# Fitting a minibinder to an SgcJ/EcaC family oxidoreductase

How does a small helical protein hold on to a surface that mixes greasy side chains, charges and accessible backbone groups? It has to cover the hydrocarbon while paying for the water it strips from polar atoms. That was the problem posed by this site on a bacterial SgcJ/EcaC family oxidoreductase.

The target: MTQDAPAREEDVRRIKEMFTELEAAATAHDAVALNGRFTADVTFTVADGRRFDGWEQIHAHHEERLEHHAEGFRTWFEIDAMAFPTPDVAVVSARQLWSAPHGEGVNTGTWVLTRKNGAWWFCAVQNTGVTAGQVY

The starting binder, 78 residues long: SAEMSAALQELLEELIYLLKEKGRSLSQAYAMLQERGLSPDDIMALMRQLREYARQSGDSSAKSFAARRARRRDSFDI

Predicted structure:
């Protein structure tokens, strides 16, 4: 069945909600909720290049990070683009902004989602930390 | 905390059996729940209980893995 514009608008709204859920989970220091929309075989590359394969690895990483976040840490997303290469695959360009008492920054990322059993799931994430000066 | 249904309770017991007796990982349990099509809320409820079981059983491997991964300061991504 060919998807029409109203179905696409609903998918966009739903995926934007998923990013808001990530923000809420980070604020609540809740790693289970933070990773609750990942596929079991998700690949997640963090901003410094380390890659975590599968839910268990990324969940353990996020659990440790949220437990040790500095007081006053905040993070949120700005969605820059969203494309649907197929009706069941979304590719989102998003910036993760963060602030803490002694610093702030931005990570740029590509977030890939797949529709599975009527719901959208993050299946691959590639973040890149923004550095001053020259990159590659 | 929300009460789990009898069906979810039975599933939790099955997952505990798989971890304890069959050597399955938390990721394999999570995958099983997704393949069965449970809602994200139900999956989260079950995974919270399963993590608590693993912690009470003295699972030091999960703590060692997380501690080694978080020992250095790094970027503040998710």

All structures and binding changes here came from computation, not from experiment.

## The tail and helix 3

The first candidate was D77H. In the binder's tail, D77 lay against the target's V46 and A47 and hydrogen-bonded to the A47 backbone. Predicted affinity was essentially unchanged, and aspartate stayed. Histidine touched target A47 and W98 and hydrogen-bonded to N107, apparently an even trade.

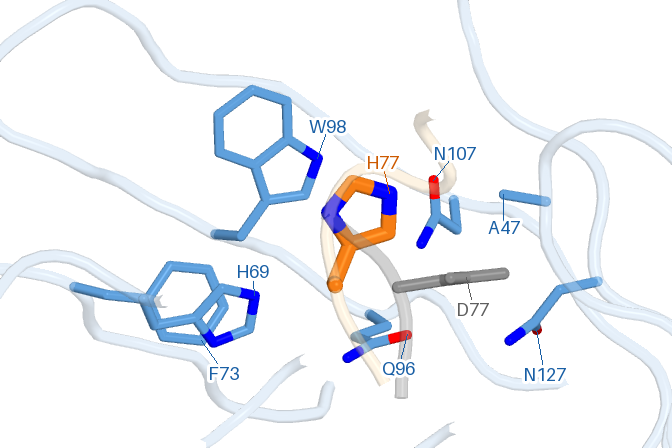
D77H near target A47, W98 and N107, with the old side chain gray, the new one orange and target residues blue. The close-ups each come from a single predicted structure, whose polar contacts are dashed; the text goes by what most predictions agree on, which may be fewer bonds.

Next came R51V, in binder helix 3, where arginine touched target V32 and formed a salt bridge with E63. The modelled interaction got stronger, making this the best design so far. Valine gave up the salt bridge and settled against target W55 and H59. A compact hydrophobic group probably suited those rings better than a long, charged one.

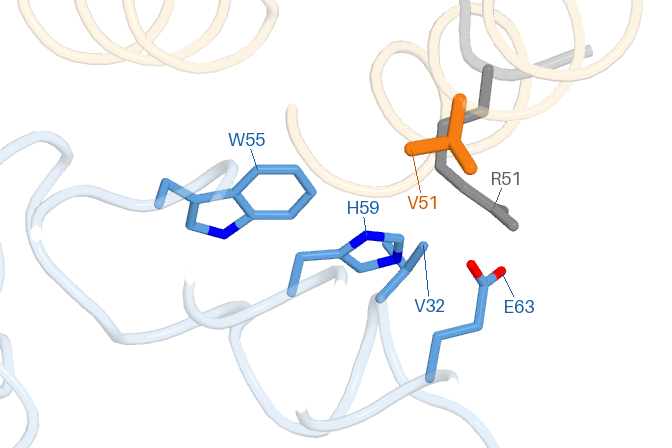
R51V with target V32, W55, H59 and E63.

## Helix 1 and the patch around target V32

L18A shortened a leucine in binder helix 1 that had no lasting contact with the target. The prediction hardly moved, and leucine was retained. Alanine made no steady contact either.

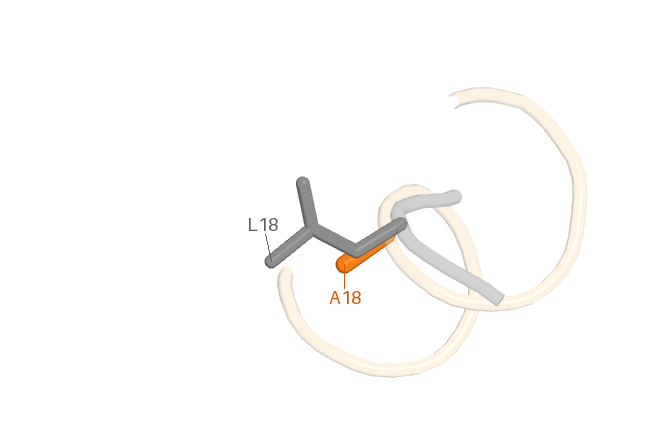
L18A, with no target residue near enough to draw.

R48V replaced a helix 3 arginine that paired with target D30 and leaned on V32. Predicted affinity fell sharply, and the mutation was dropped. Valine still touched target V32 but could not form the salt bridge, and binder M44 lost its own contact with V32. The missing charge pair was the likeliest cause, and small packing gains elsewhere did not compensate.

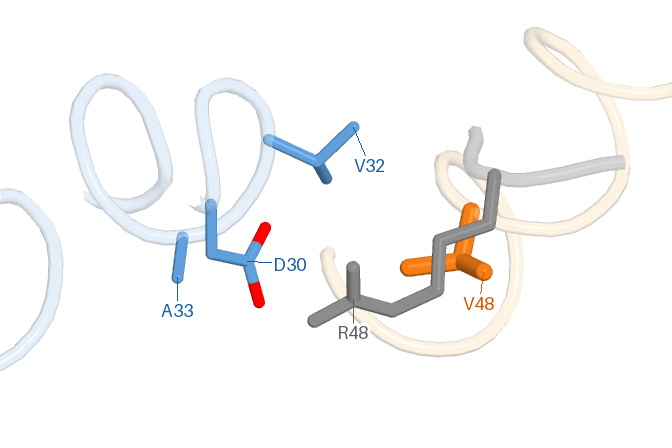
R48V with target D30, V32 and A33.

## Helices 2 and 3, around target W55 and V32

In binder helix 2, S27T changed a serine that hydrogen-bonded to the backbone of target W55 and E56. This candidate came out ahead in the prediction and was carried forward. Threonine preserved that bonding and also touched target A40, while binder I78 gained a backbone hydrogen bond to target H62. The extra methyl group plausibly added packing without sacrificing the hydroxyl.

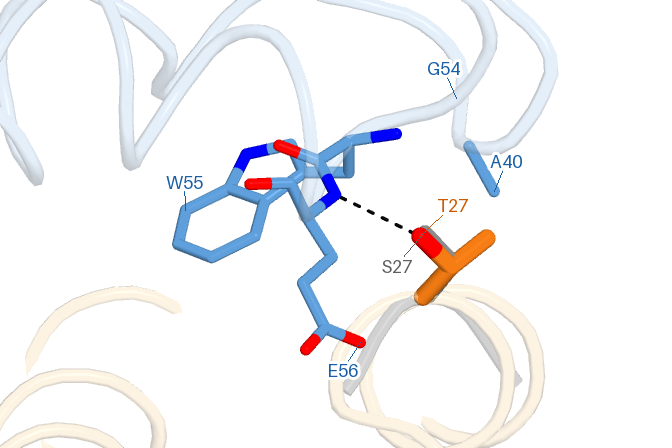
S27T with target A40, G54, W55 and E56.

M44I altered a helix 3 methionine resting on target V32, A33 and G36. Predicted binding held level, so methionine remained. Isoleucine covered the same residues, suggesting that either hydrophobic shape would serve.

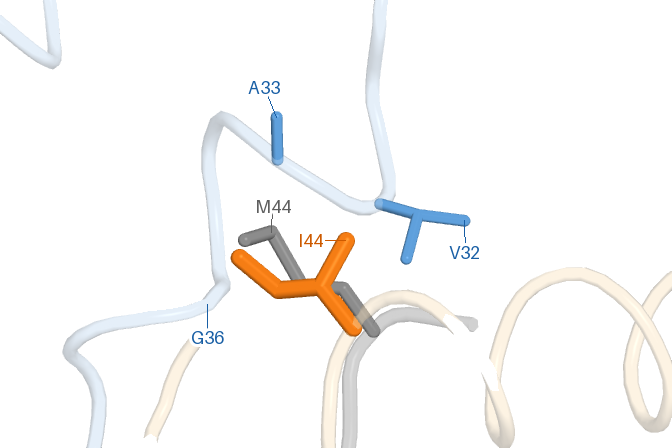
M44I with target V32, A33 and G36.

R48K exchanged one positive residue for another, at the arginine that bridged to target D30 and touched V32. The mutation was predicted to impair binding and was discarded. Lysine kept both interactions, so the contacts alone did not explain the decline. Perhaps arginine's broad guanidinium group engaged the carboxylate better than lysine's amine, while valine could not engage it at all.

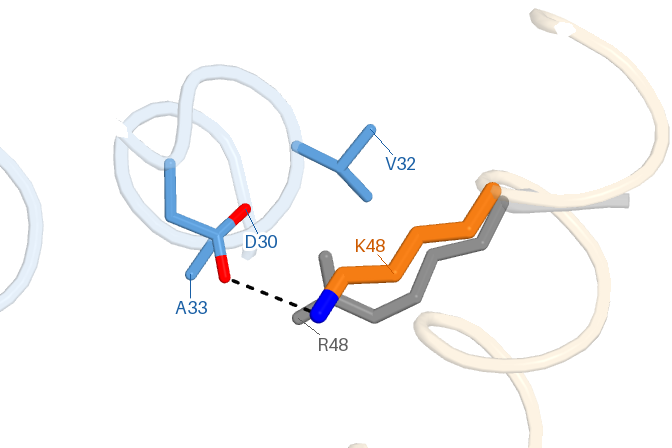
R48K with target D30, V32 and A33.

Then came Y30M in helix 2. The binder's tyrosine hydrogen-bonded to the backbone of target N35, G36 and F38, and touched T39, A40 and W55. Predicted affinity rose, and this became the best design so far. Methionine lost the hydrogen bonds and nestled among target A40, W55 and W121. Binder L26, I43 and V51 also gained contacts with target W55, W121 and V32, respectively, although binder F76 lost target W98. A slimmer, nonpolar side chain may have let the helices seat more closely.

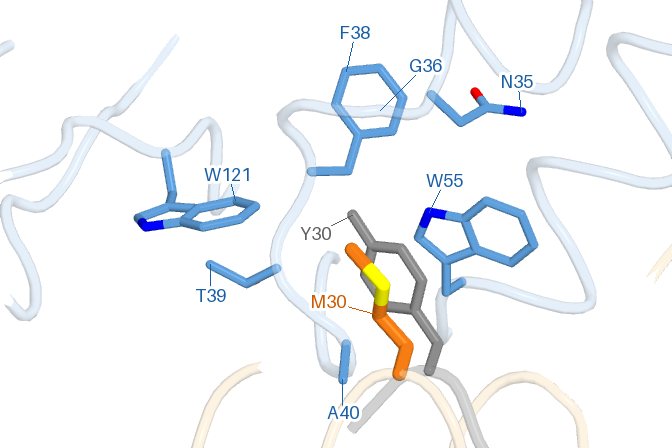
Y30M with target N35, G36, F38, A40, W55 and W121.

## Helix 4

K63A removed a binder lysine with no steady partner on the target. The modelled interaction was much the same, and the mutation was not kept. Alanine merely grazed target A60.

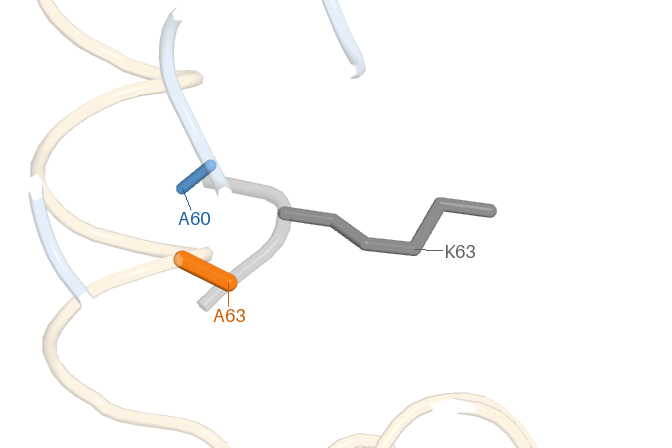
K63A near target A60, with the old binder laid onto the new pose.

A66R lengthened a binder alanine that only brushed target A60. Predicted affinity stayed flat, and alanine was retained. Arginine found no lasting partner, which probably left its charge with little to contribute.

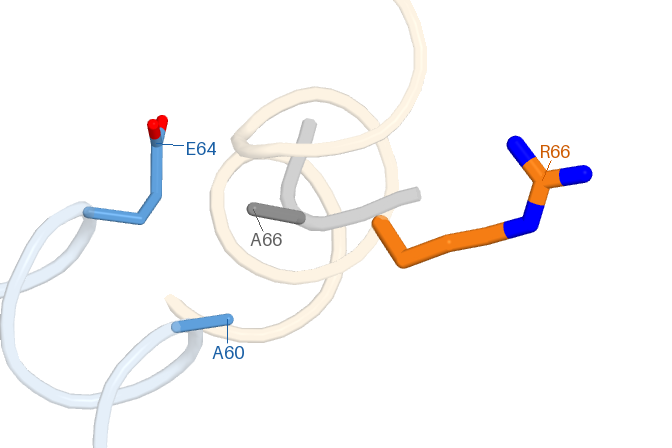
A66R with target A60 and E64.

## Around the target's tryptophans

M30L changed the binder methionine lying among target A40, W55 and W121. The candidate tied with the best design so far, which kept its methionine. Leucine touched target A40 and W55 but not W121. That suggested aliphatic character mattered more at this position than reaching W121.

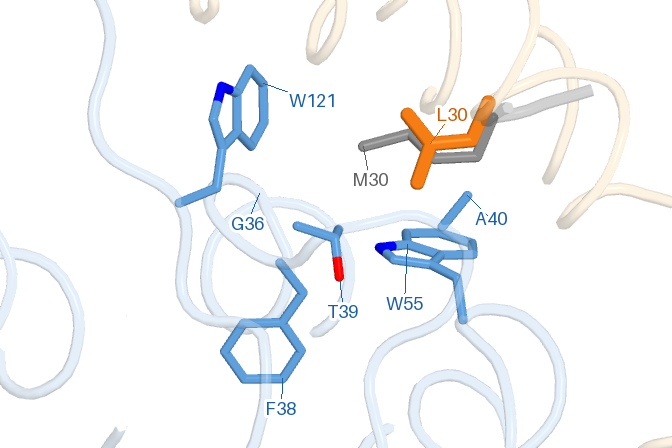
M30L with target A40, W55 and W121.

P40Y replaced a proline in binder helix 3 that touched target R37 and W121. There was no clear change in predicted binding, and proline stayed. Tyrosine lay on target G36 and R37, while both it and binder I43 were out of contact with W121. Gains and losses here and elsewhere seemed to cancel.

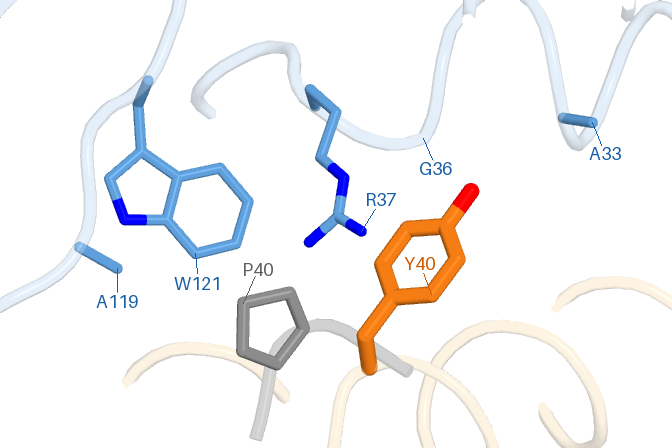
P40Y with target G36, R37 and W121.

G37A added a methyl group to a binder loop glycine that skimmed target N117. The prediction was about even, and the mutation was set aside. Alanine had no steady contact, consistent with a peripheral position.

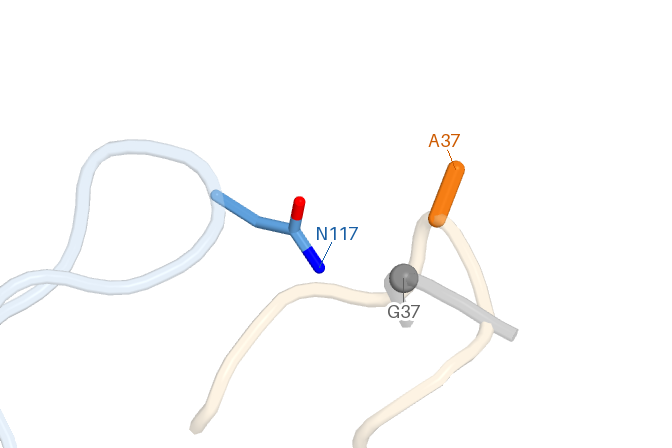
G37A beside target N117.

V51G removed the binder side chain that by then touched target V32, W55 and H59. The modelled interaction got weaker, so valine remained. Glycine made no lasting contact, presumably leaving the patch uncovered, and it may also have loosened the helix. Together with the arginine result, this pointed to a need for modest hydrophobic bulk.

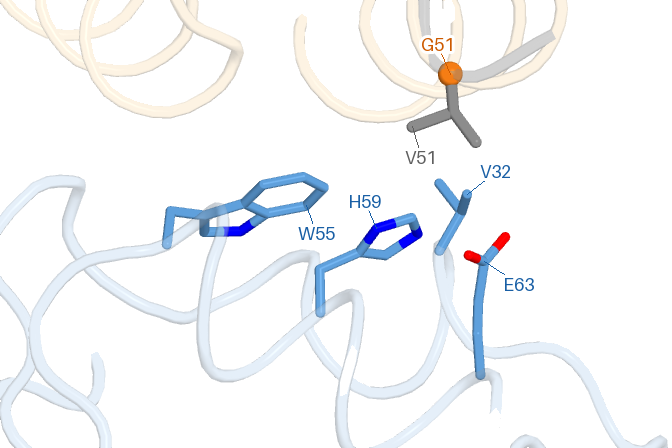
V51G with target V32, W55, H59 and E63.

## The edges of the interface

R71E reversed the charge of a binder loop residue that lightly touched target R65. Predicted affinity showed no real shift, and arginine stayed. Glutamate formed no stable pair with R65, so the opposite charge apparently went unused. Binder R69 and A70 gained packing, while binder F76 lost a backbone hydrogen bond.

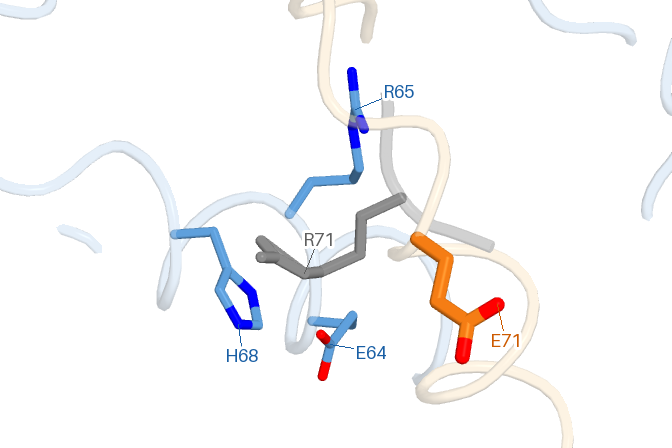
R71E with target E64, R65 and H68.

A31Y enlarged a helix 2 alanine that just reached target A40. The candidate came out level in the prediction and was not adopted. Tyrosine did rest on A40, and the binder's tail traded some contacts for others, evidently with no net benefit.

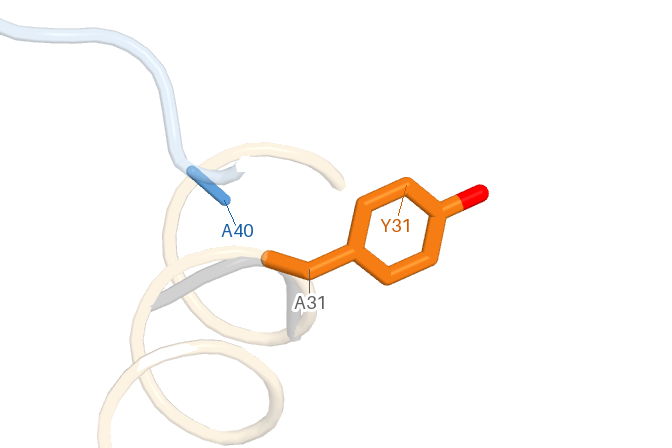
A31Y beside target A40.

## What the target wants

The best design overall combined S27T, Y30M and R51V. It came out far ahead of the start in the prediction, with a confidently modelled interface.

Its sequence: SAEMSAALQELLEELIYLLKEKGRSLTQAMAMLQERGLSPDDIMALMRQLVEYARQSGDSSAKSFAARRARRRDSFDI

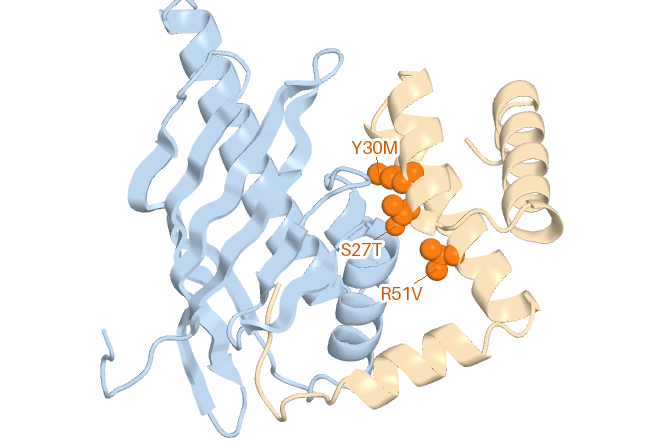
The final complex, with the target pale blue, the binder pale orange and side chains that differ from the start as orange spheres.

The predictions favored nonpolar packing around the target's W55: methionine or leucine at binder position 30, and valine at 51. At binder position 27 they favored threonine, which offered a hydroxyl to the target backbone and extra bulk to target A40. Binder position 48 called for arginine opposite target D30, while 44 accepted methionine or isoleucine.

Other modelled contacts went untested by mutation. Binder L26 and M47 also covered target W55, binder Q34 bonded to the target backbone at F38 and A40, and the tail's F76 and I78 packed around target F73 and F77, respectively.

The choices to avoid, by these predictions, were valine or lysine at binder position 48, glycine or arginine at 51, and tyrosine at 30. Adding bulk or charge at the rim brought no predicted gain. Polar contacts had to be judged site by site: the modelled interaction got stronger when the salt bridge to target E63 gave way to packing, and much weaker when the one to target D30 was lost.